Researcher: How does a nanobody grip helices that mix greasy side chains with many acidic ones? It has to cover the former without burying unpaired charge. The target is the transposon-transfer assisting protein from Bacillota.

Target sequence: MRNVNLEENELTITAIFQQHTKEETIQTLKEALEVLEQEESDSENDEIIEIINSTVGKLQQIEDKYYYSLDLNYYLNNLEDDAYEA

Starting nanobody: DVQLVESGGGLVQPGGSLRLSCAASGRTLIIYPMGWFRQAPGKEREFIGAIIWPNGRTYYAVSEKGRFTISRDNSKNTLYLQMNSLRPEDTAVYYCAAGRILSGRLSRDDADYWGQGTLVTVSS

This is the structural model for those sequences.
């Protein structure tokens, strides 16, 4: 039974940082957080930091079965009309 | 902020190969979608392909299927475009671009950062 609700921007961030496993994805998000926290502060970076923190917290609570059932590729807006993924 | 500098352009004969480089500085590339565009004289800037840098997935314009390969070197903060089987129609200024931070997409309208471009001329 699903008990964690990821918002659309959190699903998008998860998809962008997706690795082979949920745990690797979480680790990659934490590394991005470290990079962002070392950058100059601005309103865009602060918002992204907040989203990443919320995403990591939810991913740590989410059941593996539910996580691996997510269609994360749906949240990638990565194709032009005449483009293909290699 | 991100600075992008392309290099590797030049004159090449039809059928030849060329590798372009895009050196990035200012920020770690891990948080940007990155890609390549080109603009021939009198034409609109056109998408070639992109990598979603964090997860390493690549995608390409269908018109370039099989001839161009995008790759990266995280240790050098550098993006590459390998171009094979070049044709005179590939003559253009080639641009490296970076999209909106943490975006899953790169398009001409969504690119926040652009290099100055490197000229590729394919001619006999």
């Amino acid at each position: 039974m699903r008990n964690v609700n990821l918002e659309e921007n959190e699903l998008t961030i998860t998809a962008i940082f997706q690795q082979h496993t949920k745990e690797e994805t979480i680790q990659t998000l934490k590394e991005a957080l470290e990079v962002l926290e070392q950058e100059e502060s601005d309103s865009e970076n602060d918002e992204i930091i907040e989203i990443i923190n919320s995403t990591v917290g939810k991913l740590q609570q989410i059941e593996d079965k539910y996580y691996y059932s997510l269609d994360l590729n749906y949240y990638l807006n990565n194709l032009e009309d005449d483009a293909y993924e290699a | 902020d991100v600075q992008l500098v392309e290099s590797g352009g030049g004159l090449v004969q039809p059928g030849g190969s060329l590798r372009l480089s895009c050196a990035a500085s200012g920020r770690t590339l891990i948080i940007y979608p990155m890609g390549w565009f080109r603009q021939a004289p009198g034409k609109e800037r056109e998408f070639i392909g992109a990598i979603i840098w964090p997860n390493g997935r690549t995608y390409y314009a269908v018109s370039e299927k099989g001839r161009f390969t995008i790759s990266r070197d995280n240790s050098k903060n550098t993006l590459y475009l390998q171009m094979n089987s070049l044709r005179p129609e590939d003559t253009a200024v080639y641009y490296c671009a970076a999209g909106r931070i943490l975006s899953g997409r790169l398009s001409r309208d969504d690119a926040d950062y652009w290099g100055q471009g490197t000229l590729v001329t394919v001619s006999s």

Modeller: Every structure and binding outcome here is computed rather than measured. Numbering runs sequentially along each chain, without an antibody scheme. Substituted residues are the binder's, and the partners they touch are the target's.

Researcher: How does p.Ile31Thr/p.Ser107Phe stack up against the start? Ile31 in CDR1 rests on Leu36, and Ser107 in CDR3 on Glu80.

Modeller: Predicted binding is roughly level, so the start remains the baseline. Thr31 has no stable partner and Phe107 only grazes Glu80. Gains elsewhere, including binder Ile101 against target Ile16, may compensate.

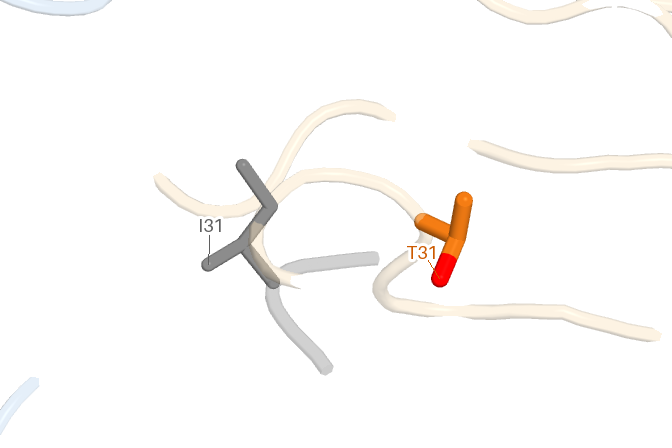
Close-up of p.Ile31Thr with the old binder overlaid on the new pose, old side chain gray and new orange; target residues, blue in other close-ups, are too distant to appear. Throughout, dashed lines are the polar contacts of just the one model drawn; a bond that most other predictions lack is treated as absent in the text.

Researcher: What is the impact of p.Asn55Gln/p.Arg57Ile in CDR2? Asn55 hydrogen-bonds to the backbone of Ala15 and Ile16, and Arg57 to Asn73.

Modeller: Predicted binding strength decreases. The variant cannot be placed reliably on the target, so disruption of those bonds is only a possible explanation.

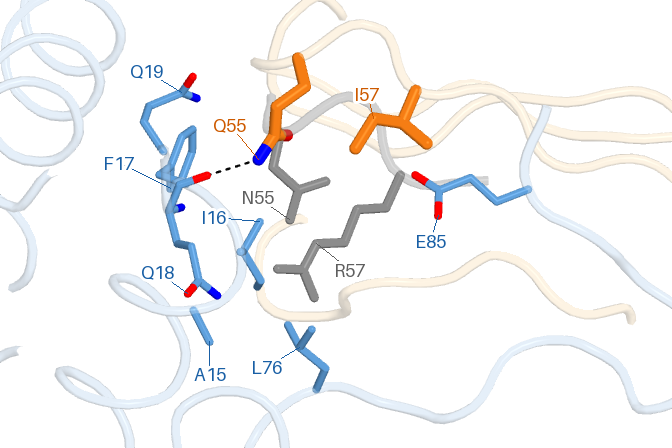
p.Asn55Gln/p.Arg57Ile, with target residues including Ala15, Ile16 and Leu76.

Researcher: Does binding shift with p.Ser107Arg/p.Arg108Glu? Ser107 touches Glu80, which Arg108 just brushes.

Modeller: It hardly shifts in the prediction, and the baseline stays. Arg107 skims Asn77 and Glu80, while Glu108 has no lasting contact. Both positions seem peripheral in this pose.

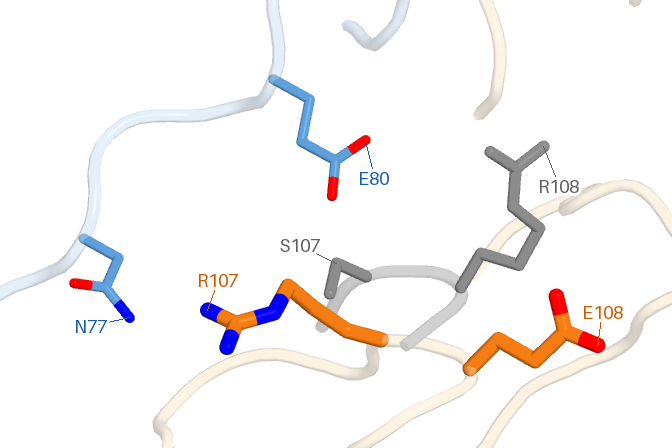
p.Ser107Arg/p.Arg108Glu beside target Asn77 and Glu80.

Researcher: How does p.Ile31Thr/p.Gly99Leu compare? Ile31 meets Leu36, while Gly99 in CDR3 has no regular partner.

Modeller: It is predicted to come out ahead and becomes the baseline. Thr31 touches Phe17 and Leu36, and binder Ile30 and Ile101 gain target Val35 and Ile16, respectively. Leu99 stays off the target but may restrict the loop's flexibility. Neither substitution is tested alone.

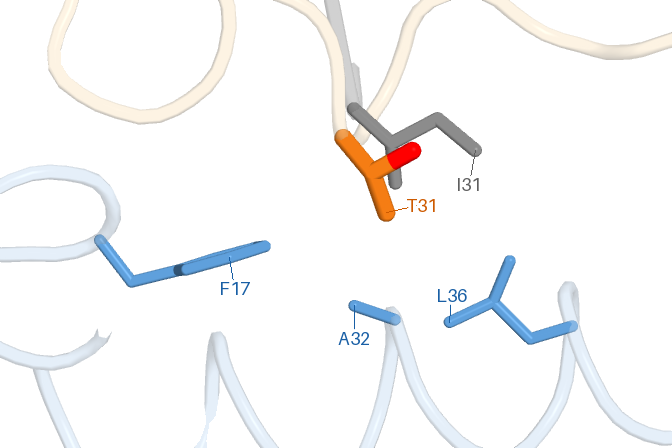
p.Ile31Thr among target Phe17, Ala32 and Leu36.

Researcher: What does p.Thr31Tyr/p.Ile52Leu/p.Thr58Leu do? Thr31 touches Phe17 and Leu36. In CDR2, Ile52 contacts Ile16 and Leu76, and Thr58 shares a backbone hydrogen bond with Ala86.

Modeller: Modelled binding weakens. Tyr31 adds Ala32 and Val35, Leu52 retains only Leu76, and Leu58 keeps the bond. Binder Pro54 and Asn55 lose backbone hydrogen bonds, suggesting that the altered packing unsettles CDR2.

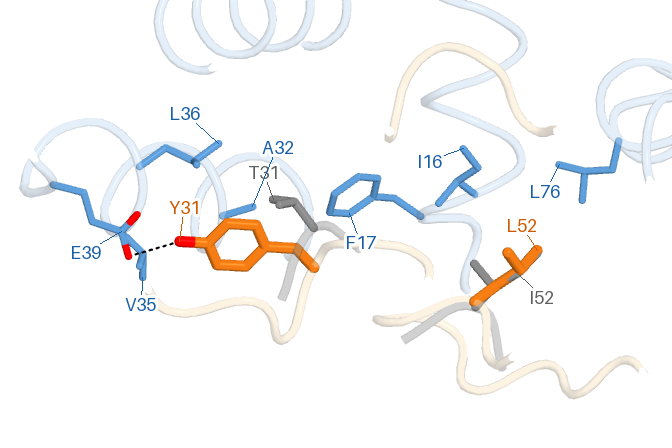
p.Thr31Tyr/p.Ile52Leu, with target residues including Ile16, Phe17, Leu36 and Leu76.

Researcher: Which way, if any, does p.Pro33Thr/p.Gly104Arg move binding? Pro33 in CDR1 has no stable contact, and Gly104 in CDR3 bonds backbone to backbone with Asn77.

Modeller: Upward, by prediction, so both are carried forward. Neither new residue holds the target, but binder Thr28 gains target Glu39, Ile30 gains Leu36, and Thr31 trades Phe17 for Ile48. The benefit may be indirect, through a reseated CDR1.

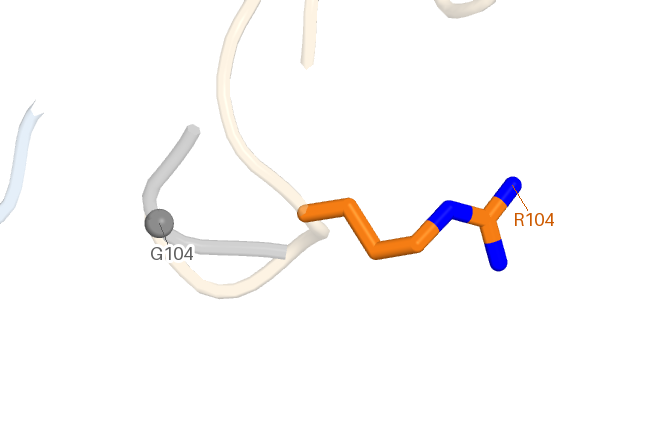
p.Gly104Arg, with the old binder overlaid on the new pose and no target residue near enough to draw.

Researcher: Where does p.Pro54Leu/p.Asn55Met stand against the baseline? Pro54 lies against Ile16 and Phe17, and Asn55 bonds to Ile16's backbone.

Modeller: Behind it in predicted binding. The pose moves, with Leu54 on Phe17 and Ala32, and Met55 on Ile16 and Phe17. Greasy contact apparently cannot replace asparagine's hydrogen bond and the contacts that binder Thr28 also loses.

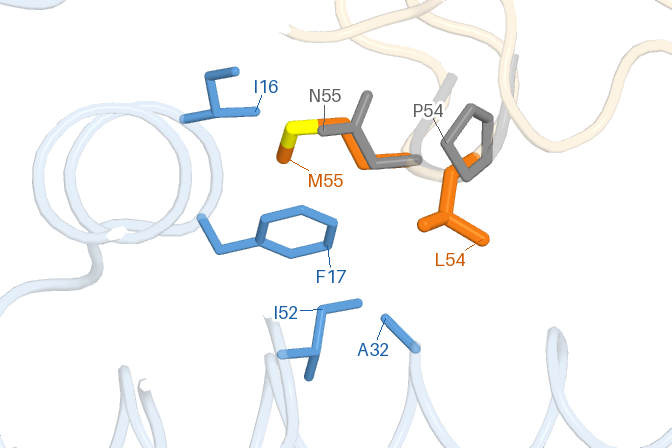
p.Pro54Leu/p.Asn55Met, with the old binder overlaid on the new pose, near target Ile16, Phe17, Ala32 and Ile52.

Researcher: What is the effect of p.Arg27Glu/p.Asn55Leu? Arg27 in CDR1 forms a salt bridge with Asp42, and Asn55 still holds Ile16's backbone.

Modeller: Predicted binding strength drops sharply. Glu27 puts negative charge beside Asp42, and Leu55 touches Leu76 instead of making the hydrogen bond. Repulsion and the missing bond probably both contribute.

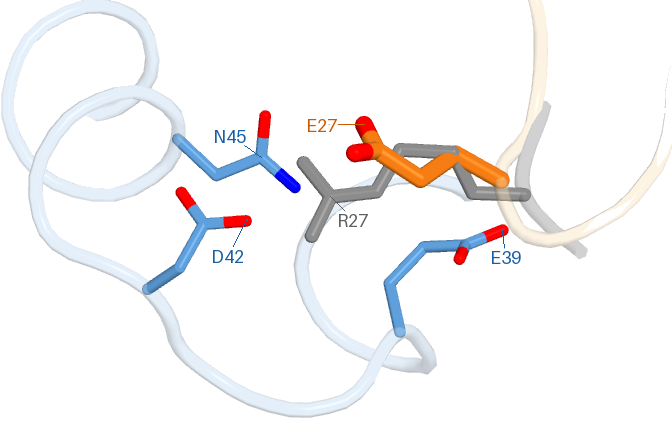
p.Arg27Glu near target Glu39, Asp42 and Asn45.

Researcher: How does binding shift with p.Thr31Trp/p.Tyr59Trp/p.Arg105His? Thr31 touches Leu36 and Ile48. Tyr59 in CDR2 bonds to Leu76's backbone and contacts Tyr84 and Glu85, while Arg105 in CDR3 pairs with Glu80.

Modeller: Downward in the model. Trp31 reaches more hydrophobic residues, but Trp59 disengages, and His105 exchanges the salt bridge for contacts with Asn78 and Leu79. The polar losses may outweigh the added packing.

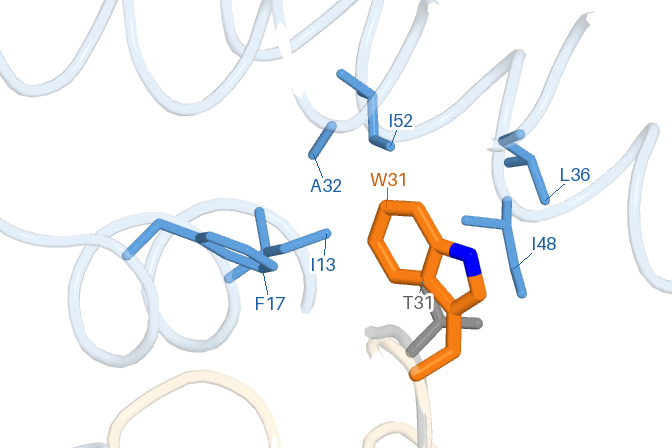
p.Thr31Trp, with target residues including Phe17, Leu36 and Ile48.

Researcher: How does p.Pro54Ala/p.Tyr59Lys/p.Ser107Phe measure up? Pro54 touches Ile16 and Phe17, Tyr59 engages Leu76, Tyr84 and Glu85, and Ser107 grazes Glu80.

Modeller: It is ahead in predicted binding and becomes the baseline. In a shifted pose, Ala54 keeps Phe17, while Lys59 contacts Glu80 and Tyr84 and forms a salt bridge with Asp81. Phe107 lies against Tyr84 and bonds backbone to backbone with Ala83. A cation and an aromatic ring plausibly suit this acidic, tyrosine-bearing stretch, though Phe107 also appeared in a level variant and credit cannot be divided.

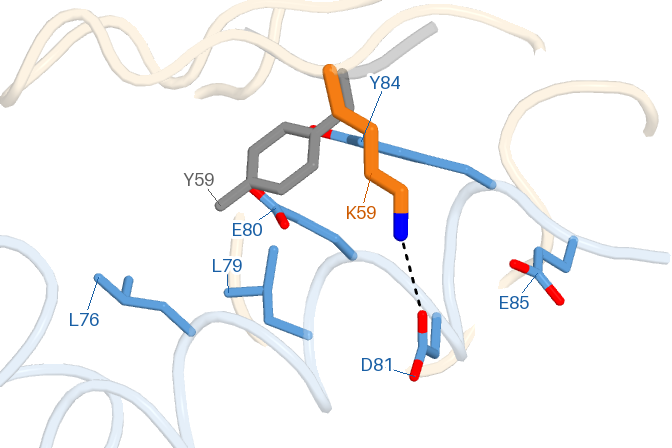
p.Tyr59Lys, with target residues including Glu80, Asp81 and Tyr84.

Researcher: What impact does p.Thr31Trp/p.Tyr113Asn have? Thr31 sits against Leu36 and Ile48, and Tyr113 in CDR3 has no steady partner.

Modeller: Computed binding strength falls steeply. Trp31 adds target Phe17, Ala32 and Ile52, while Asn113 remains uninvolved. Binder Ile30 loses Leu36, as in the other Trp31 variant, which suggests crowding. Removing Tyr113 might also undermine the loop.

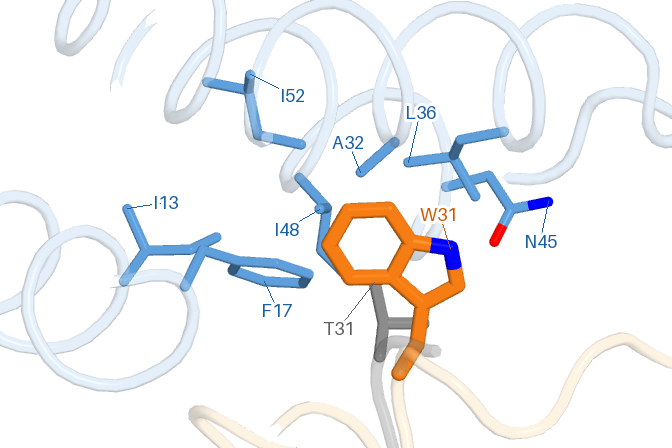
p.Thr31Trp, with target residues including Phe17, Ala32, Leu36 and Ile52.

Researcher: How does p.Tyr32Ile/p.Ala50Val fare against the baseline? Tyr32 in CDR1 makes no persistent contact, and Ala50 in CDR2 touches Tyr84.

Modeller: It is predicted to trail. The pose changes, and neither new residue holds the target. Valine may be too bulky beside Tyr84, or Tyr32 may support its own loop.

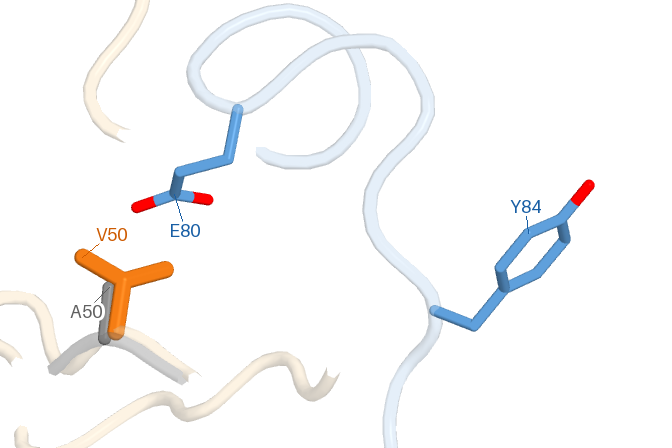
p.Ala50Val near target Glu80 and Tyr84.

Researcher: Does p.Thr31Leu/p.Arg100Phe/p.Tyr113Met move binding? Thr31 meets Leu36 and Ile48, Arg100 in CDR3 lies along Glu44, and Tyr113 has no regular contact.

Modeller: Predicted binding moves far downward. Leu31 keeps both partners, Phe100 goes to Ile48, and Met113 stays clear as the pose shifts. Losing a positive charge near Glu44 may hurt. Both variants replacing Tyr113 fare very poorly, hinting at a structural role that target contacts cannot show.

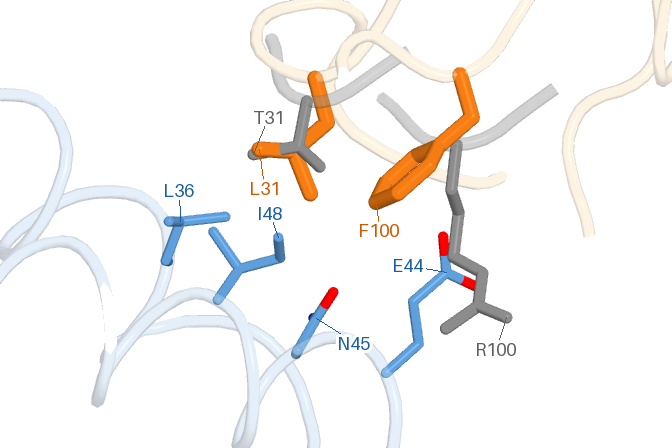
p.Thr31Leu/p.Arg100Phe among target Leu36, Glu44, Asn45 and Ile48.

Researcher: How does p.Arg57Met/p.Lys59His rank? Arg57 hydrogen-bonds to Asn73 and Asn77, touches Leu76 and pairs with Glu80. Lys59 pairs with Asp81 and touches Glu80 and Tyr84.

Modeller: Below the baseline in expected binding. The binder repositions, leaving Met57 on Leu76 and His59 on Ala83 and Tyr84. Both salt bridges vanish, probably because these largely neutral side chains cannot complement the acids.

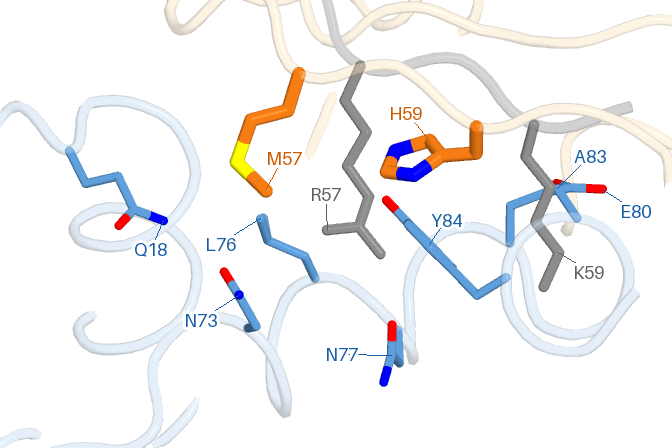
p.Arg57Met/p.Lys59His, with target residues including Leu76, Glu80 and Tyr84.

Researcher: What does p.Thr33Asp/p.Ile101Pro do to binding strength? Thr33 now touches Tyr84, and Ile101 in CDR3 covers Ile16.

Modeller: It decreases greatly in the prediction. Both contacts disappear and the pose moves. Aspartate may be unwelcome near an acidic surface, while proline may bend CDR3 away from its hydrophobic partners.

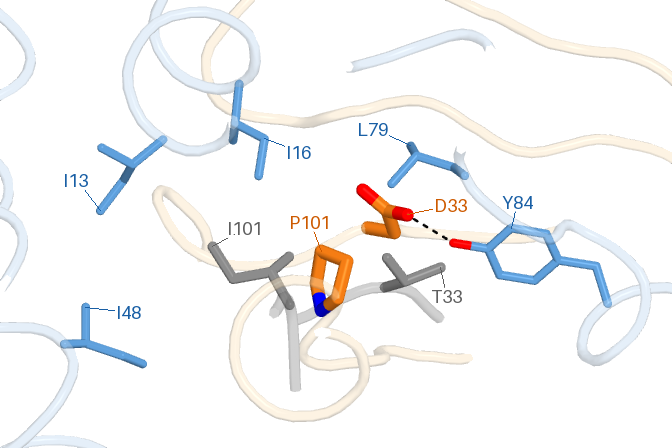
p.Thr33Asp/p.Ile101Pro, with target residues including Ile13, Ile16 and Tyr84.

Researcher: Is there a shift with p.Ile52Pro/p.Arg105Ser/p.Arg108Glu? Binder Ile52 brushes several residues, including Ile16 and Leu76. Arg105 skims Asp82 and Ala83, and Arg108 has no stable partner.

Modeller: Modelled binding shifts downward. In an altered pose, Pro52 disengages, Ser105 grazes Asn78, and Glu108 sits near the like-charged Glu80. Repulsion and a distorted CDR2 backbone are plausible causes.

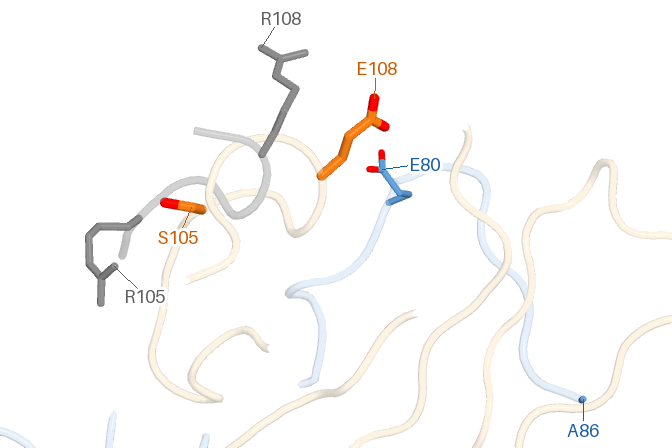
p.Arg105Ser/p.Arg108Glu near target Glu80 and Ala86.

Researcher: Which design is best overall?

Modeller: The one carrying p.Ile31Thr/p.Pro33Thr/p.Pro54Ala/p.Tyr59Lys/p.Gly99Leu/p.Gly104Arg/p.Ser107Phe. It is predicted to bind far better than the start, with a confidently modelled interface.

Final sequence: DVQLVESGGGLVQPGGSLRLSCAASGRTLITYTMGWFRQAPGKEREFIGAIIWANGRTKYAVSEKGRFTISRDNSKNTLYLQMNSLRPEDTAVYYCAALRILSRRLFRDDADYWGQGTLVTVSS

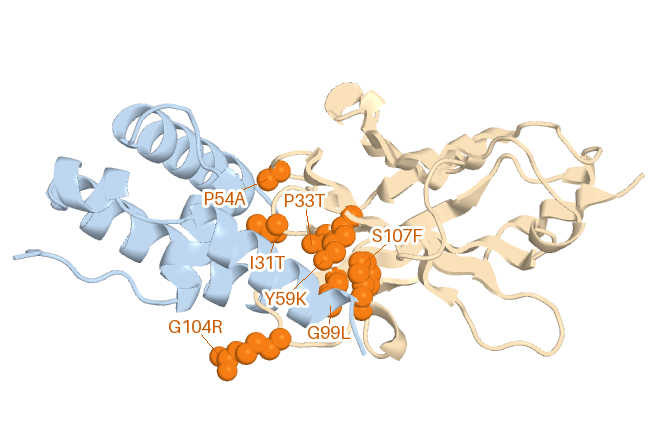
The whole final complex, target pale blue and binder pale orange, with side chains that differ from the start as orange spheres.

Researcher: What does this target want from a binder?

Modeller: The predictions favor hydrophobic side chains on its greasy helical faces: binder Ile30 on Ala32, Val35 and Leu36, Ile101 on Ile16, and Leu102 on Ile13 and Ile51, accompanied by compact Thr28, Thr31 and Ala54. Around target Tyr84, they favor the binder's aromatic Phe47 and Phe107 with small Thr33 and Ala50.

They also favor cations facing the target's acids, with Arg27 at Asp42, Arg57 at Glu80, Lys59 at Asp81 and Arg100 at Glu44, plus Asn55's short amide bonding to Ile16's backbone.

Because substitutions come in groups, the cautions are inferences. The predictions disfavor large residues at binder position 31, acids near target acids, proline at 52 or 101, loss of Tyr113, and trading hydrogen bonds or salt bridges for greasy contact.